Binder substitutions against the NTTRR-F1 domain

The target is the NTTRR-F1 domain from Virgibacillus: MTVNNLLLNGGFETGDFQSWDIMNSTITQFYSHTGNASAKLGGGTSPASISQTVPVAPGQNFQLLASLSSTRFLSNPRVTLVVDFLDENNAVITNGLFVEISQGDLPNAVSSNWTEIYHTTDIVPETATQAIVQISKQSGNFLSSSILVDDVALLDFDSNPDIPGPTGPEGTTGY

The starting minibinder is: SNELIKQAAEAIRELEIIIADYVILNKKNFTKENRKDLRIMREFLKELKESGSPALVEEFNDVKKEYKKYREKKLKKQQ

Predicted complex (target, then binder):
Amino acid sequence: MTVNNLLLNGGFETGDFQSWDIMNSTITQFYSHTGNASAKLGGGTSPASISQTVPVAPGQNFQLLASLSSTRFLSNPRVTLVVDFLDENNAVITNGLFVEISQGDLPNAVSSNWTEIYHTTDIVPETATQAIVQISKQSGNFLSSSILVDDVALLDFDSNPDIPGPTGPEGTTGY
Amino acid sequence: SNELIKQAAEAIRELEIIIADYVILNKKNFTKENRKDLRIMREFLKELKESGSPALVEEFNDVKKEYKKYREKKLKKQQ
Repeated sequence: MTVNNLLLNGGFETGDFQSWDIMNSTITQFYSHTGNASAKLGGGTSPASISQTVPVAPGQNFQLLASLSSTRFLSNPRVTLVVDFLDENNAVITNGLFVEISQGDLPNAVSSNWTEIYHTTDIVPETATQAIVQISKQSGNFLSSSILVDDVALLDFDSNPDIPGPTGPEGTTGY
Repeated sequence: SNELIKQAAEAIRELEIIIADYVILNKKNFTKENRKDLRIMREFLKELKESGSPALVEEFNDVKKEYKKYREKKLKKQQ
């Protein structure tokens, strides 16, 4: 069984938002779950998000992984993680995953505490050619914290083994 | 460093001012949400006093900016 990660720069190791679309978000080196950087979705009264669109095929399903935290105690706004399946024109066909974290439920990254997200998407429908992964925080009040995101992955488990017929992979290749 | 200590001390003083201003600004109708906000601000003050890290000072600068907007909107409604 082969495991492929469809998301690029999910750990923000490039030090920027390469491969991501953003709204009101920055890279921070003050906090990370792994590596030296994480995404900071800006707090306060404006929403913030990061997203990445990747090609998919009908019949696939995925596991979404992410590490989430907050910059301050008890003050994170509502956070959502969404995987939507899109057609070739970026129109949403259906929602494949919806995960919600309530206000105040995230840990504080100052204490090196992170919430680990692990959820399986619905199966990609027949007309979908793309998936968008979006992690968002809602608008809060002037006290709402920033949200930290790290180690984002969209994993494809290839259930079709890479073993050729009766001779097997090593028998056919000699390696 | 000495510069980081000065920045944290300024943030602490300014947050204390914001807390006091917030109480005065909302004294005519002090709701459950106002009490929750005070609790969060007092917790933030504790965090600044205990850590004083550059990350928390950066967070305070964002809160300060947002509070100026909140205050302006609140004063307009009271006119």

All structures here are models, and every gain, loss or tie in binding is computed rather than measured.

1. M41K with E59D ranks far lower than the starting design, which remains the parent sequence, the best so far. Binder M41 originally rests against target F142 and L143, while E59 forms salt bridges with target K40 and R72. The variant cannot be placed reliably, so its contacts are unknown.

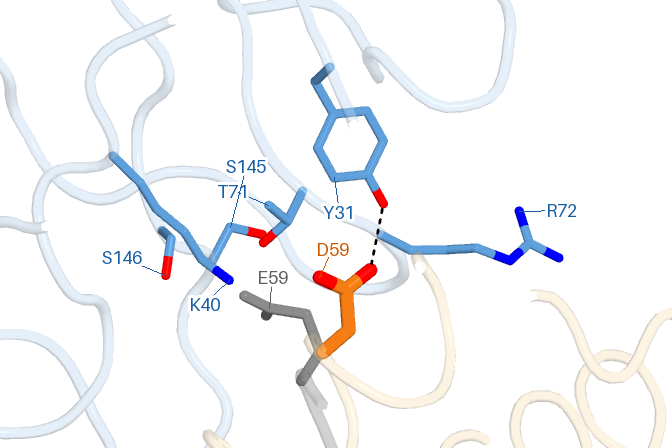
E59D near target K40, T71 and R72, with the old side chain gray, the new one orange and target residues blue. The close-ups each come from a single predicted structure, whose polar contacts are dashed; the text follows the consensus of the predictions, so the two can differ.

2. K36Q with M41Q is disfavored by the calculation. Binder position 36 loses a marginal contact with target Q103. Q41 keeps target L143 but loses F142, suggesting that a polar amide suits this hydrophobic pair less well than methionine.

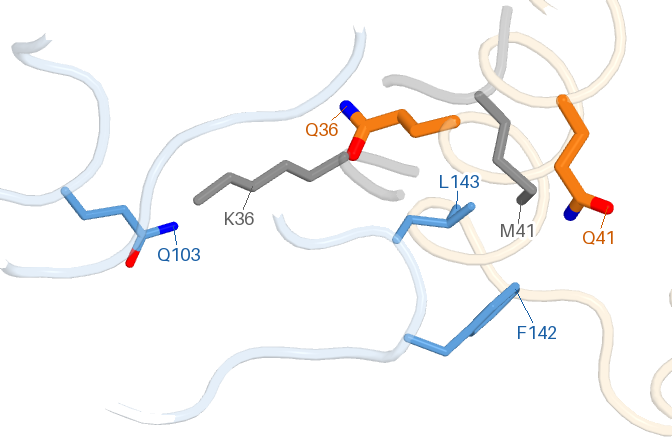
M41Q and K36Q with target Q103, F142 and L143.

3. K36Y with E47D ranks about level with the parent sequence and is not kept. The new tyrosine reaches target L74. Binder position 47 trades hydrogen bonds to target N108 and the F73 backbone for a salt bridge with R72, so gains and losses may cancel.

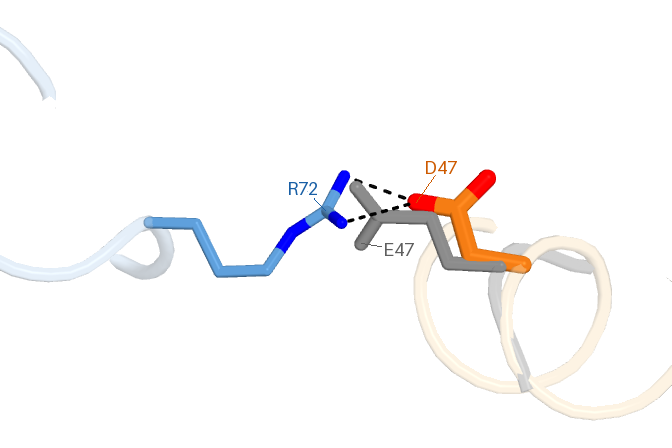
E47D beside target R72, with the old binder overlaid on the new pose.

4. Y22W with F44D is predicted to bind far worse. Binder W22 still meets target F142, and D44 adds a salt bridge to its predecessor's contact with target R72. However, binder D37 and I40 lose target L143, and P54 loses F30. The wider rearrangement may cost more than the charge pair returns.

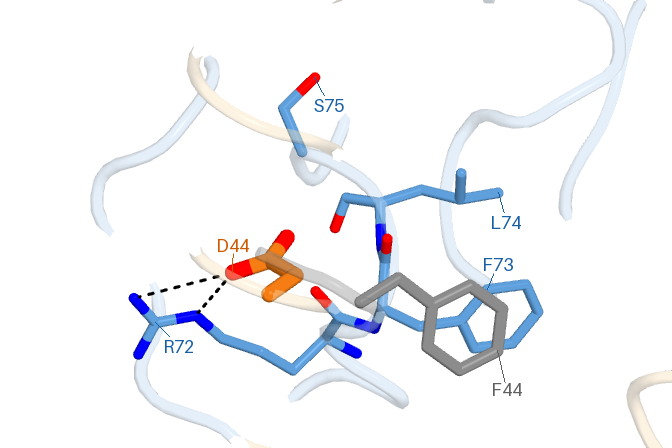
F44D near target R72, F73, L74 and S75, with the old binder overlaid on the new pose.

5. S51L with V63I outperforms the starting design in silico and becomes the parent sequence. Binder V63 only grazes target R72, F142 and L143, whereas isoleucine, one carbon larger, settles against R72 and L143. L51 gains just a light contact with target V110. Better filling at 63 is a plausible explanation, though the substitutions are not tested separately.

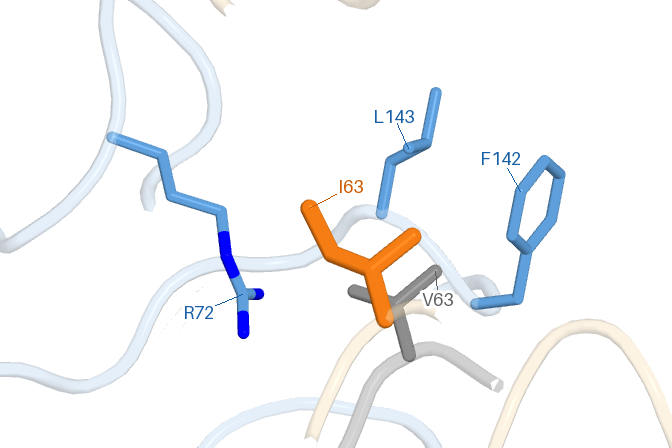
V63I among target R72, F142 and L143.

6. E43I with E59D is predicted to improve binding, and both are carried forward. Binder position 43 stays against target F73, now with an uncharged side chain. The shorter D59 gives up target K40 but retains the R72 salt bridge and T71 hydrogen bond. Since E59D is tolerated here, M41K becomes the likelier cause of the first variant's result.

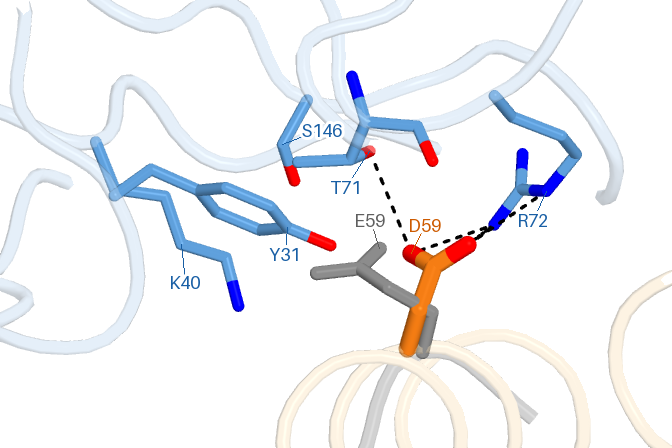
E59D with target Y31, K40, T71, R72 and S146.

7. A55E with E58R ranks much lower. Binder A55 fits against target F30 and Y31, but the larger, charged glutamate keeps only Y31. Reversing the charge at binder 58 removes its salt bridge with target K40. Either loss could contribute.

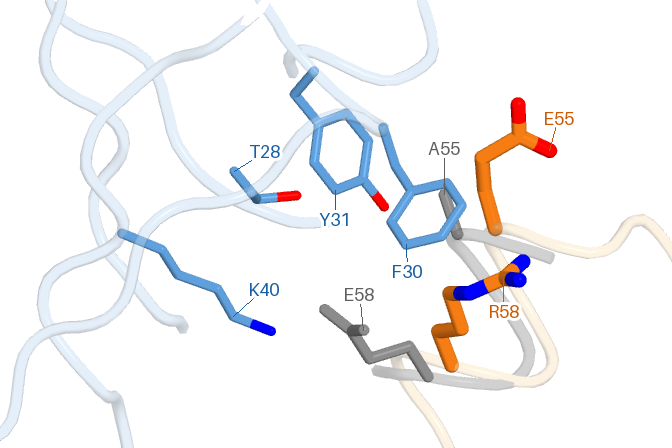
A55E and E58R near target F30, Y31 and K40.

8. I43L with E47S underperforms in silico. Leucine, although an isomer of isoleucine, fails to hold the contact with target F73, so shape seems to matter at binder 43. Serine at 47 loses the hydrogen bond to target N108, probably for lack of reach.

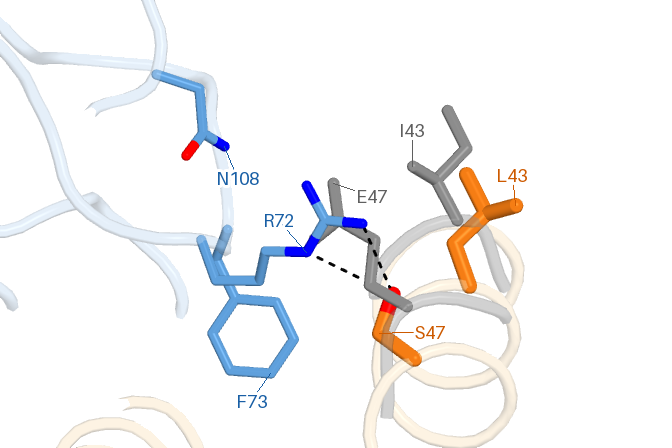
E47S and I43L with target R72, F73 and N108.

9. The calculation disfavors I43A with E66Q. The small alanine only brushes target F73. Binder Q66 preserves contact with target G44 and F142 and a hydrogen bond to T45, but loses the bond to the T45 backbone. Each substitution thins an existing interaction.

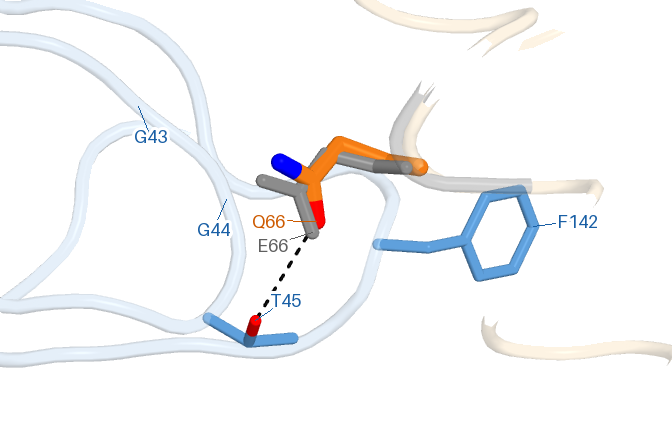
E66Q beside target G43, G44, T45 and F142.

10. I43Q with F44E is favored by the calculation, giving a new parent sequence. Glutamine maintains contact with target F73, while E44 lies more loosely against target R72 than phenylalanine did. Elsewhere, binder K36 gains target L74 and D59 nestles against T71. An acid near arginine may help, but no salt bridge appears at 44, and the local contacts do not explain the gain.

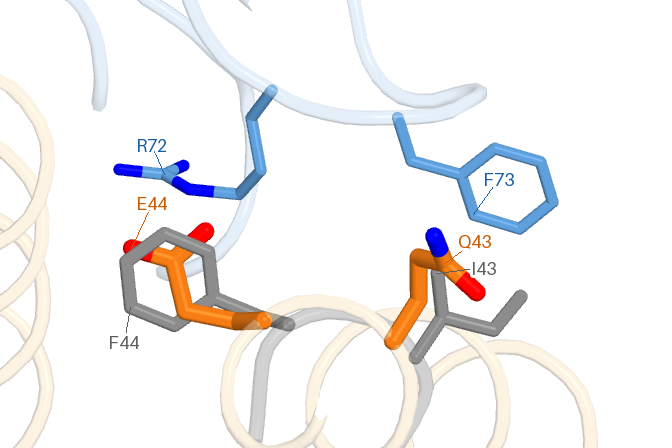
I43Q and F44E with target R72 and F73.

11. E44D with E58D is predicted to impair binding greatly. Both shortened acids keep their partners: binder 44 still skims target R72, and 58 retains target F30 and the K40 salt bridge. Elsewhere, binder K36, I40 and E47 lose target L74, S75 and N108, respectively. Side-chain length may therefore affect how the whole binder sits.

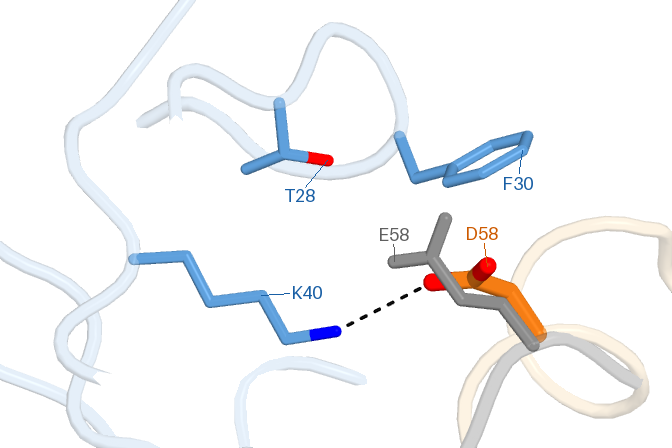
E58D near target T28, F30 and K40.

12. P54I with E66H ranks lower. Isoleucine takes over proline's contact with target F30. Histidine lies against target G43, G44 and F142 but forms none of glutamate's hydrogen bonds to T45, and binder E58 loses its bridge to target K40. As with E66Q, weaker bonding to T45 may contribute.

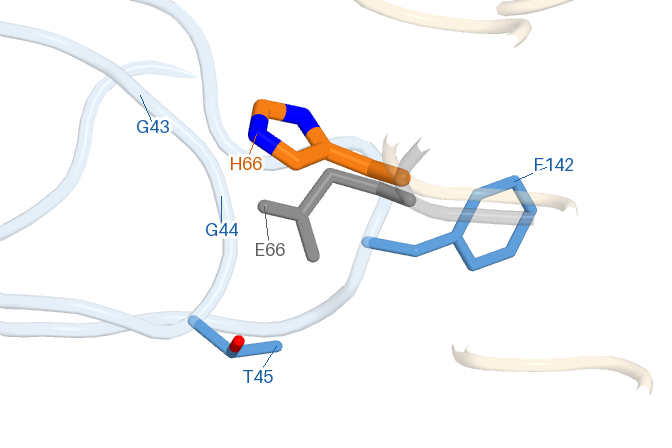
E66H beside target G43, G44, T45 and F142.

13. E44R with E47D is strongly disfavored by the calculation. Binder R44 brings a positive charge close to target R72, while D47 swaps the hydrogen bond to target N108 for a salt bridge with R72. Because E47D appeared in the roughly neutral third variant, repulsion at 44 is the likelier problem.

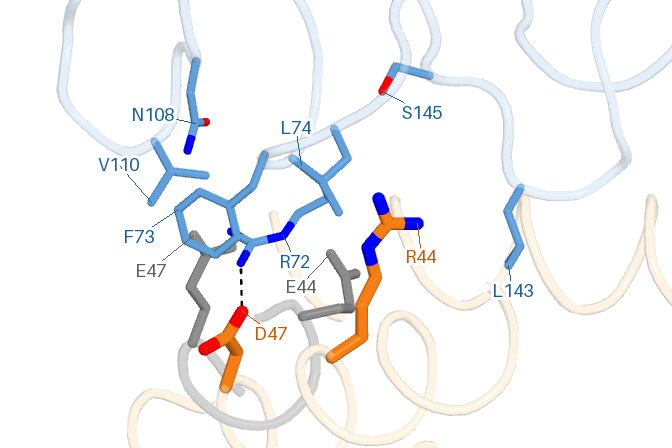
E44R and E47D with target R72, F73 and N108.

14. Q43E with I63R underperforms by a wide margin in silico. Binder 43 still touches target F73. R63 keeps isoleucine's partners and adds a hydrogen bond to the target S144 backbone, but also puts a like charge beside R72. Repulsion plausibly outweighs that bond, although the restored charge at 43 may share the cost.

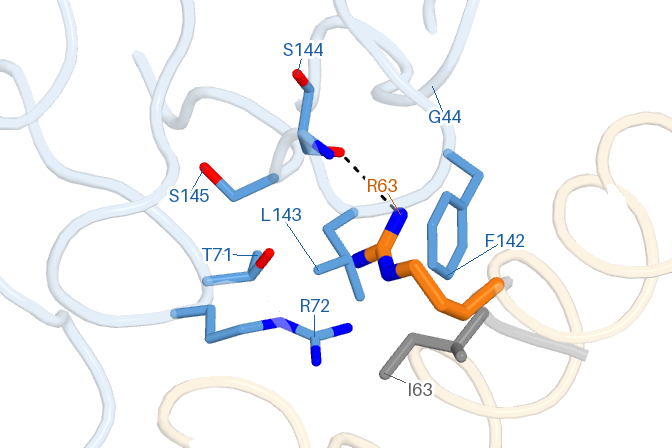
I63R among target R72, F142, L143 and S144.

15. I40F with Y70M is predicted to bind much worse. Binder F40 keeps target R72 and L143 and exchanges S75 for F73 and L74, while M70 stays against target F142. Meanwhile, binder K36, Q43 and E47 lose target L74, F73 and N108, respectively, suggesting that the bulky ring crowds its neighbors away.

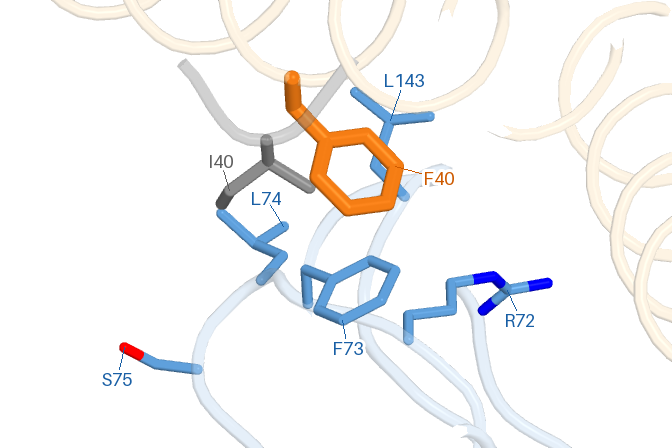
I40F with target R72, F73, L74, S75 and L143.

The best design is the tenth variant, which carries E43Q, F44E, S51L, E59D and V63I and ranks far higher than the start, with a confidently modelled interface: SNELIKQAAEAIRELEIIIADYVILNKKNFTKENRKDLRIMRQELKELKELGSPALVEDFNDIKKEYKKYREKKLKKQQ

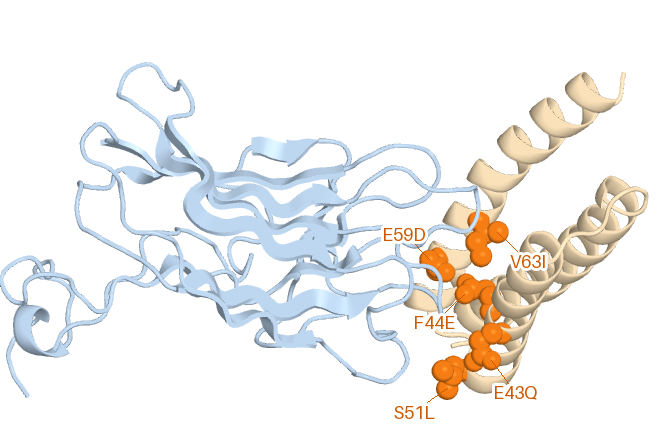
The final complex, with the target pale blue, the binder pale orange and side chains that differ from the start as orange spheres.

The predictions favor hydrophobic cover for target F142 and L143, supplied by binder Y22, I40, M41, I63, Y67 and Y70, with D37 hydrogen-bonding to target N141 nearby. Compact binder P54 and A55 meet target F30 and Y31, and an uncharged Q43 lies against target F73. Binder acids provide the main polar anchors: E58 and D62 pair with target K40, D59 with R72 and T71, E66 with T45, and E47 with N108.

Because substitutions come in pairs, advice on single positions remains an inference. The calculations favor glutamate at binder 44, 58 and 66. They argue against positive charge at 44, 58 or 63, near the target's basic residues, and against polar replacements for M41, a bulky ring at 40, or a side chain at 43 that loses hold of target F73.